# Mutations in a minibinder against a Nephilidae aspartyl protease

The target was an aspartyl protease from Nephilidae, with the sequence: MTLFNLNSNSDPSNLIVLRIFGEKIAVCADTGASHSIAGEKLFKFLQEHDIIFANKIISFMMADGIRQTITALSAVVNLYIEGKVIPTEFLVLPEAKGNKTLLGRDFLNAAGIVLDVQGGKWYFSENPRKQYEVSKKPLEDIAISAFELRENEGKHLSPEQ

The starting minibinder had the sequence: ERSVELLRNRSVEDGKRIEAFFVNARVEKEVYYFSIKDREEGERIYREVRRAAERSPEALRRLLRELARNLEGGMVYIFQLN

Predicted structure:
Amino acid sequence: MTLFNLNSNSDPSNLIVLRIFGEKIAVCADTGASHSIAGEKLFKFLQEHDIIFANKIISFMMADGIRQTITALSAVVNLYIEGKVIPTEFLVLPEAKGNKTLLGRDFLNAAGIVLDVQGGKWYFSENPRKQYEVSKKPLEDIAISAFELRENEGKHLSPEQ
Amino acid sequence: ERSVELLRNRSVEDGKRIEAFFVNARVEKEVYYFSIKDREEGERIYREVRRAAERSPEALRRLLRELARNLEGGMVYIFQLN
């Protein structure tokens, strides 16, 4: 199950800084993932921006050779990274341990990004002389203020606990 | 930590845009996003979840797990936070 093979030994310092809806975020790049996955914070951020979600059936092969399917949500959003705009499909999985958003090979290939893990750098394959730092420190939050600007019939209970 | 929200959102079903309502609820490290197509059902679930949240974290957690197990006319997305 290559799509969902998130191991506990992942290096949390493989963060690429980009923008989505004008907000700067640091997102883990994972060459082991074929697809890009939205974690909880990104999922909520997309909801707050009225992103159109579509159902998508994902098929994969289990280790025992049995083909399995799941239904996920799919959203395509523009990611802005160092002057490029990369339309990127994020999948929201029905159950996930952790809350981490991952940029998979689909994004990395579309952007033409090469990761230099040993050097802590990344660069576009078309211009390898201009290199960028891989961030080791996650940016704290996707902006929550966008949530408060949406029309909302319900009440937000205090998170004081 | 507890929070309960009701959000109006849209989705695509068979090429048609429909409205969906999310009831988003968090109790400690568990976050539940219930996607509900029927407005009245979404509002009913929101009120029930809000009332449980006002009573206690334990009441909220029991209700969220029951809803996730028995939800009809919707889907649930569950995140286990670190």
């Amino acid at each position: 199950m290559t799509l969902f093979n998130l191991n506990s030994n992942s290096d949390p310092s493989n963060l690429i800084v980009l923008r989505i809806f004008g907000e700067k975020i640091a997102v883990c790049a994972d060459t082991g993932a074929s697809h890009s996955i939205a974690g909880e914070k990104l999922f909520k951020f997309l909801q707050e921006h009225d992103i159109i979600f579509a159902n998508k059936i994902i098929s994969f092969m289990m280790a025992d050779g049995i083909r399995q399917t799941i239904t996920a949500l799919s959203a395509v959003v523009n990611l802005y990274i160092e002057g490029k705009v990369i339309p990127t499909e994020f999948l929201v999985l029905p159950e996930a341990k952790g809350n981490k958003t991952l940029l998979g090979r689909d994004f990395l290939n579309a952007a033409g990004i090469v990761l230099d893990v040993q050097g802590g750098k990344w660069y576009f394959s078309e211009n390898p002389r201009k290199q960028y730092e891989v961030s080791k420190k996650p940016l704290e939050d996707i902006a929550i203020s966008a949530f408060e600007l949406r029309e909302n019939e319900g009440k937000h209970l205090s998170p004081e606990q | 930590e507890r929070s309960v929200e009701l959000l109006r959102n849209r989705s695509v079903e068979d090429g048609k845009r429909i409205e969906a309502f999310f009831v988003n609820a968090r109790v400690e490290k568990e976050v539940y996003y219930f996607s509900i197509k029927d407005r009245e059902e979404g509002e009913r679930i929101y009120r029930e979840v809000r009332r449980a949240a006002e009573r206690s974290p334990e009441a909220l957690r029991r209700l969220l797990r029951e809803l996730a197990r028995n939800l009809e006319g919707g889907m649930v997305y569950i995140f286990q936070l670190n």

All structures and binding outcomes described here were predicted, and none was measured.

## Step 1: R10M

With R10M, the binder was predicted to grip the target more loosely than the starting design did. On the binder's first strand, R10 had only grazed target I51, I52 and F53, and the variant could not be placed reliably. Such light contacts did not explain the loss.

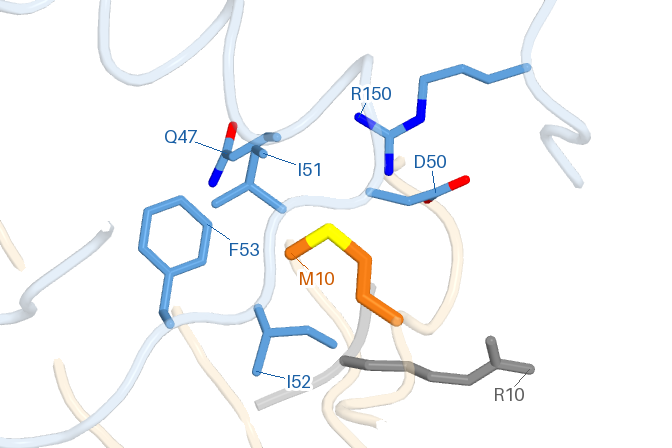
R10M overlaid on the earlier pose, with the old side chain gray, the new one orange and target residues, including I51, I52 and F53, blue. Here and below, any dashes link polar atoms that lie close in one sampled model; a bond that most other predictions lack is treated as absent in the text.

## Step 2: E5F

Carrying E5F, the modelled complex appeared less stable than the running best. The first-strand glutamate had formed a salt bridge with target K44, whereas the variant had no dependable pose. A bulky, nonpolar ring may have been a poor neighbour for that lysine.

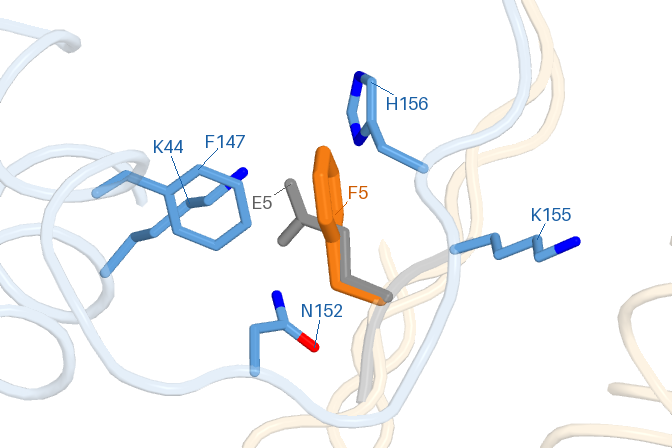
E5F overlaid on the earlier pose, near target K44 and F147.

## Step 3: R8N

The computed verdict on R8N was detrimental. R8, also on the first strand, had made a salt bridge with target E151. No convincing complex emerged with asparagine, perhaps because a shorter, neutral side chain could not replace that pairing.

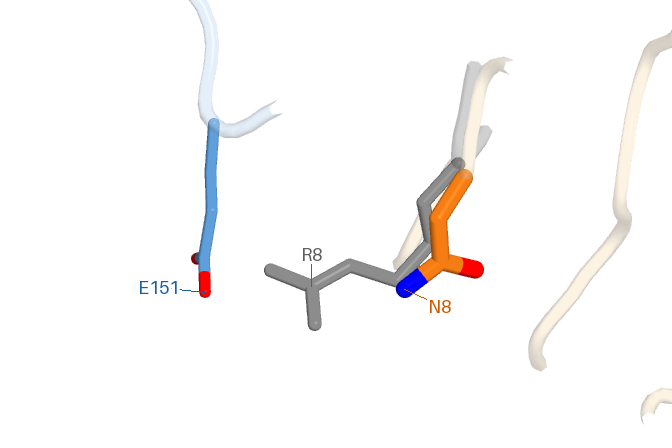
R8N overlaid on the earlier pose, with target E151.

## Step 4: Y33Q

The Y33Q variant was expected to bind less avidly than the running best. From the third strand, Y33 had hydrogen-bonded to target E40 and rested against E40, F43, K44 and Q47 along a helix. The variant's placement was uncertain. Glutamine can form hydrogen bonds, but it probably could not cover this surface as the ring had.

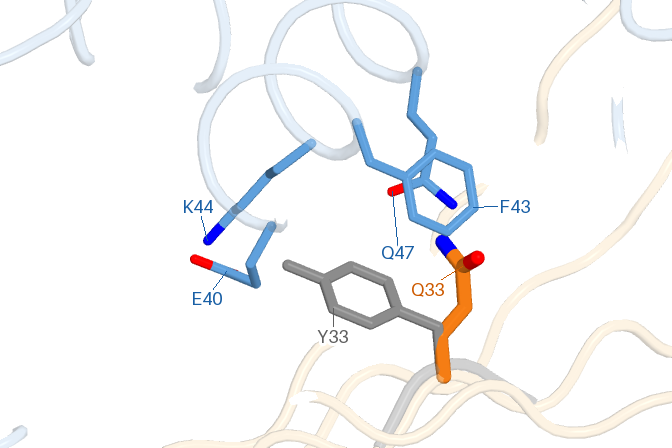
Y33Q overlaid on the earlier pose, with target E40, F43, K44 and Q47.

## Step 5: E5L

Once E5L was made, the predicted grip was looser, and the starting design remained the running best. Leucine removed the charge that had paired with target K44, and no reliable pose resulted. As with phenylalanine, hydrophobic bulk seemed ill suited to this polar spot.

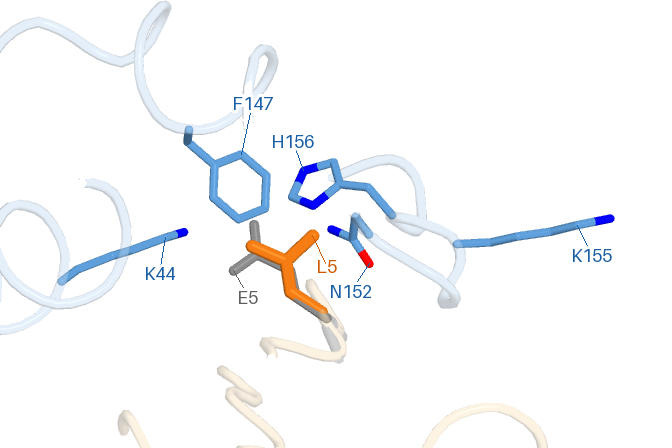
E5L overlaid on the earlier pose, near target K44 and F147.

## Step 6: L7R

With L7R, the modelled complex appeared far more stable, and this variant became the running best. The first-strand leucine had scarcely reached target Q47. Arginine hydrogen-bonded to the Q47 backbone and lay against Q47 and E48, suggesting that a long side chain with a donor tip suited this polar helix end.

Elsewhere, binder S11 gained a hydrogen bond to the backbone of target F53, and binder F22 gained packing against the same residue. Binder V12 lost its packing with target I52, while binder I78 and Q80 lost backbone bonds to target P94 and A96, respectively.

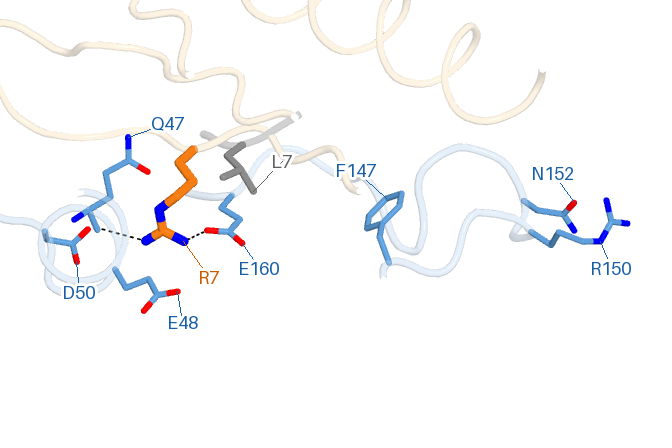
L7R with nearby target residues, including Q47, E48 and D50.

## Step 7: N24H

N24H was computed to be strongly detrimental. On the second strand, N24 had hydrogen-bonded to target Q47, and the histidine variant yielded no trustworthy pose. The larger ring may not have fitted where the compact amide had.

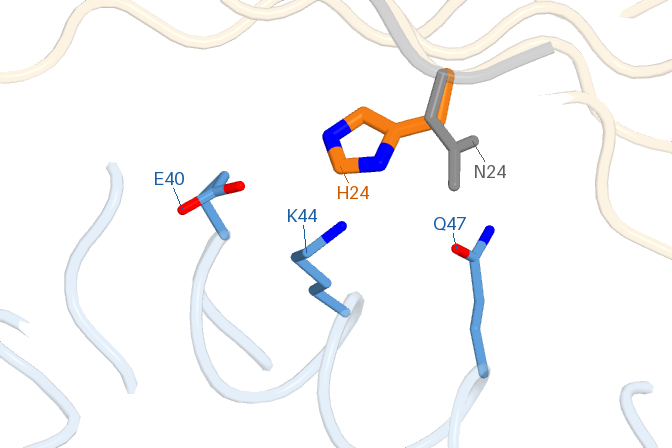
N24H overlaid on the earlier pose, with target E40, K44 and Q47.

## Step 8: Y77F

The Y77F variant was predicted to bind more avidly than the running best, and the mutation was kept alongside L7R. At this fourth-strand position, both rings lay against target F43, L73, V92, L93 and P94. Removing the hydroxyl plausibly gave a better match to that hydrophobic patch. Binder V12 also gained a backbone hydrogen bond with target N55.

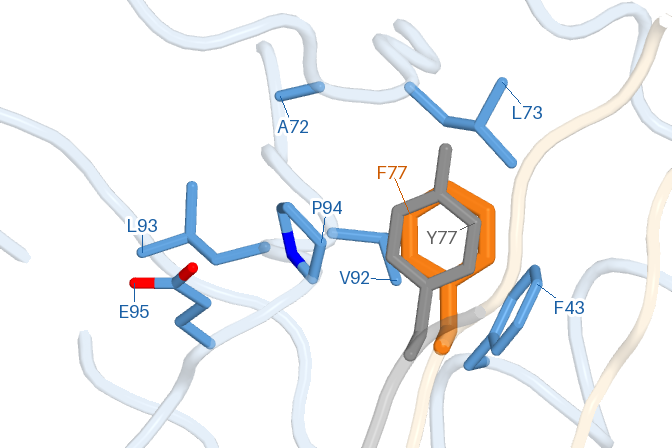
Y77F among target F43, L73, V92, L93 and P94.

## Step 9: R7Y

After R7Y, the binder was expected to hold the target more loosely than the running best did. Tyrosine packed against target Q47 and E48 but lacked arginine's hydrogen bond to the Q47 backbone. New packing by binder N9 on target Q47, and by binder Y33 on target K44, apparently did not compensate.

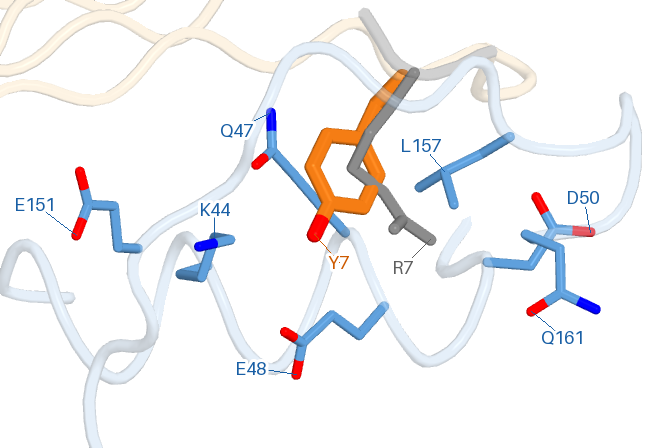
R7Y near target K44, Q47 and E48.

## Step 10: R10E

Carrying R10E, the predicted complex appeared far less stable than the running best. By this stage, binder R10 rested on target I52 and shared a backbone hydrogen bond with F53, whereas glutamate only brushed both. Binder S11 and V12 lost their respective bonds to target F53 and N55, and binder F22 left target F43, although binder R7 gained a salt bridge with target D50. The charge reversal may have unsettled the pairing between binder and target strands.

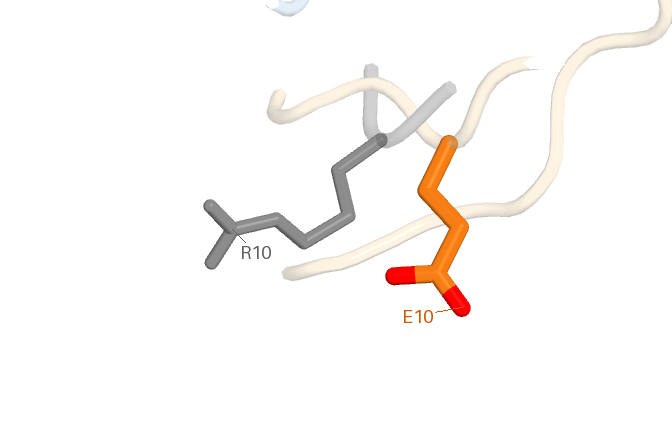
R10E with the old binder overlaid on the new pose and no target residue near enough to draw.

## Step 11: F77L

The computed verdict on F77L was severely detrimental. Binder F77 had covered target F43, L73, V92, L93 and P94, and with leucine the binder could not be positioned with confidence. Hydrophobicity alone seemed insufficient here without the breadth of an aromatic ring.

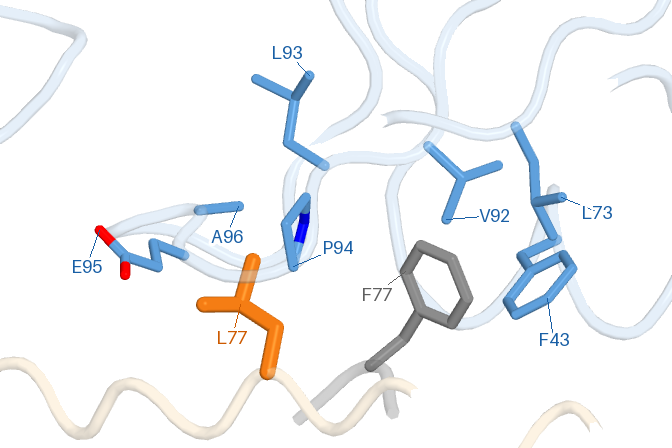
F77L overlaid on the earlier pose, near target F43, L73, V92 and P94.

## Step 12: R7T

The R7T variant was expected to bind far less avidly than the running best. Threonine hardly met target Q47 and was probably too short to supply either arginine's packing or its bond to the backbone. The decline came despite new contacts from binder N9 to target Q47 and from binder R50 to target L157.

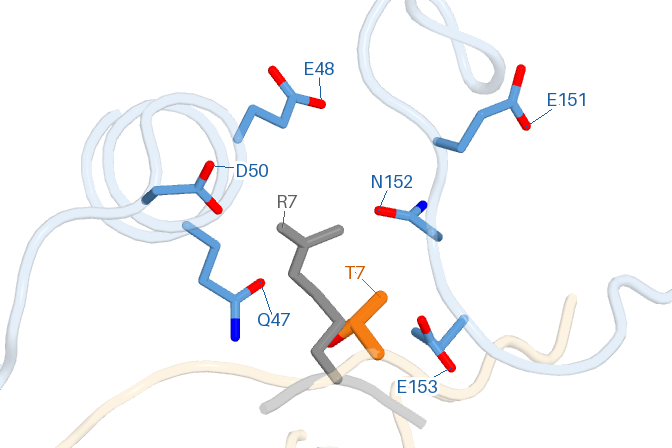
R7T near target Q47, E48 and D50.

## Step 13: S3L

Once S3L was made, the predicted grip was far looser than that of the running best. S3, early in the first strand, had no persistent target contact, and leucine merely grazed target K44. Binder I78 gained packing with target E95, while binder R10 lost its packing with target I52. These small shifts did not readily explain so large a drop.

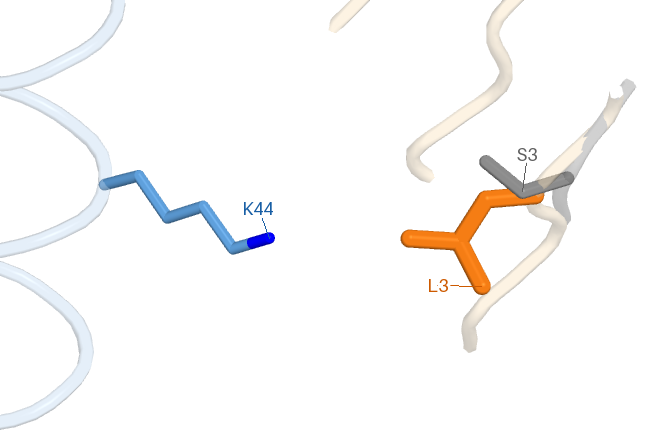
S3L with target K44, the old binder overlaid on the new pose.

## Step 14: S11L

With S11L, the modelled complex appeared more stable, and the mutation joined L7R+Y77F in the running best. The first-strand serine had hydrogen-bonded to the backbone of target F53, and leucine instead packed against that residue. Nonpolar contact with a phenylalanine was plausibly worth more than the lost bond. Binder N9 also gained packing with target Q47, while binder F22 lost contact with target F43.

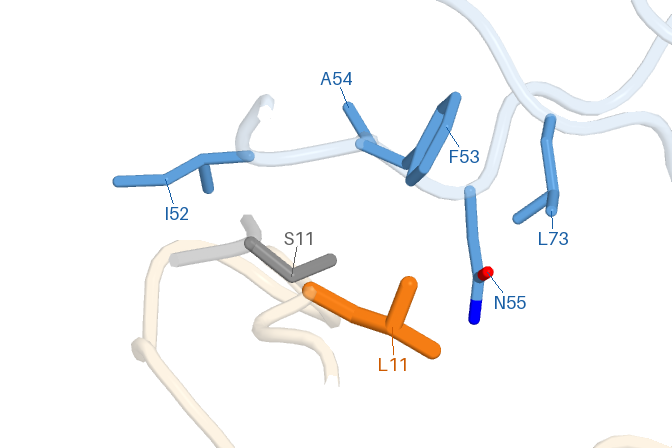
S11L near target I52, F53, N55 and L73.

## Step 15: L11M

L11M was computed to be inconsequential, so leucine stayed. Methionine likewise lay against target F53, suggesting that either hydrophobic side chain could serve. Binder R10 gained a hydrogen bond to the backbone of target D50, while binder V12 lost contact with target A54 and N55, and binder F77 with target F43.

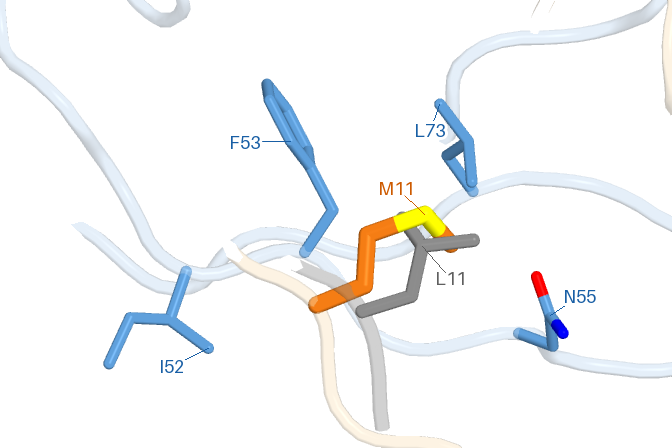
L11M with target I52, F53, N55 and L73.

## Step 16: E5G

The E5G variant was predicted to bind about as well as the running best and was not carried forward. Glycine made no lasting contact in place of the salt bridge to target K44. Binder N24, F77 and L81 also lost interactions with target Q47, F43 and E40, respectively. The salt bridge thus seemed dispensable, at least in this background, and the losses with E5F and E5L more likely reflected their nonpolar bulk.

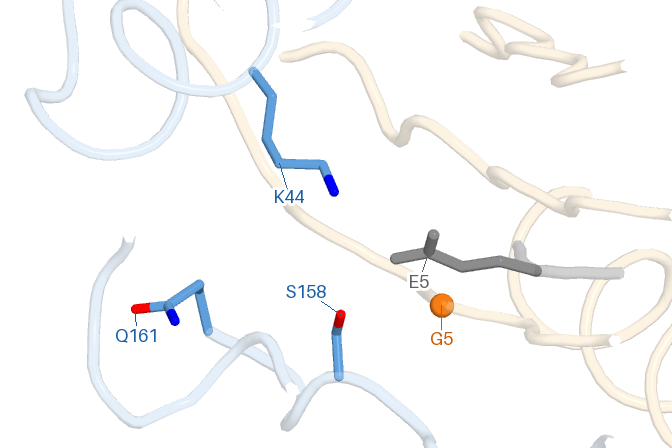
E5G with target K44, S158 and Q161.

## Step 17: F79I

After F79I, the binder was expected to grip far more loosely than the running best. On the fourth strand, F79 had spanned target G39, E40 and F43, but isoleucine reached only E40. Binder M75 and F77 also lost packing with target L73 and F43, respectively. New hydrogen bonds from binder R10 and Q80 to the target backbone at D50 and A96 apparently could not make up for the missing ring.

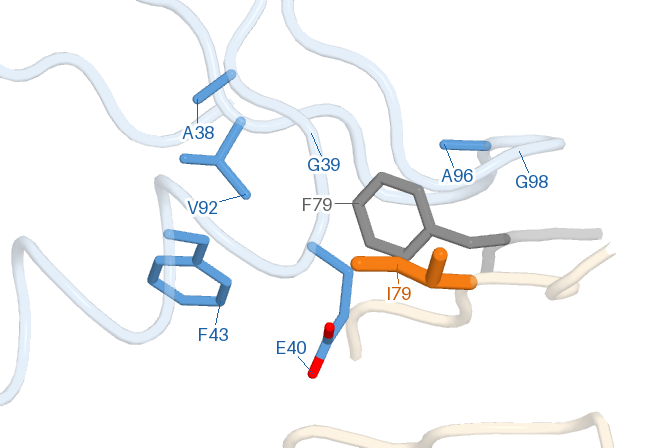
F79I near target G39, E40 and F43.

## The final design: L7R+S11L+Y77F

The best design overall carried L7R+S11L+Y77F. It was predicted to bind far better than the starting design, with a confidently modelled interface.

Its sequence was: ERSVELRRNRLVEDGKRIEAFFVNARVEKEVYYFSIKDREEGERIYREVRRAAERSPEALRRLLRELARNLEGGMVFIFQLN

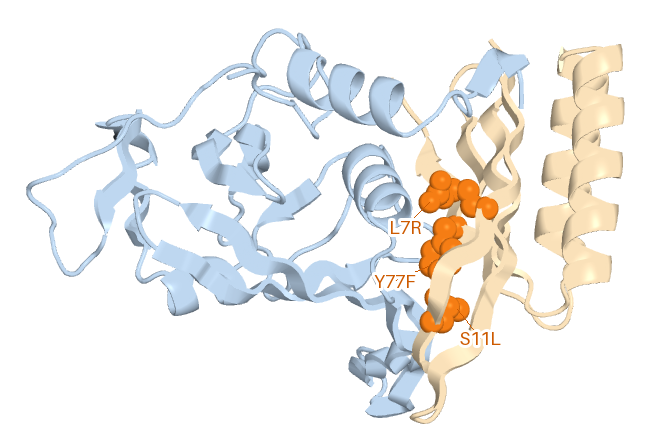
The final complex, with the target pale blue, the binder pale orange and the side chains changed by L7R+S11L+Y77F as orange spheres.

## What the predictions favored

The predictions favored aromatic binder residues around target F43: phenylalanine at 77 on the hydrophobic patch with L73 and V92, phenylalanine at 79 over G39 and E40, and tyrosine at 33 along the helix. Near target Q47 they preferred hydrogen bonding, from a long arginine at binder position 7 and a compact asparagine at 24. Binder residues 10 to 12 lay along the target strand containing F53 and N55, paired through backbone hydrogen bonds, and did best with arginine at 10 and leucine or methionine at 11.

The predictions disfavored non-aromatic replacements at binder positions 33, 77 and 79, histidine at 24, and every tested substitution of the arginines at 7, 8 and 10. Position 5 accepted glutamate or glycine, but bulky hydrophobic side chains there, like leucine at 3, weakened the predicted binding.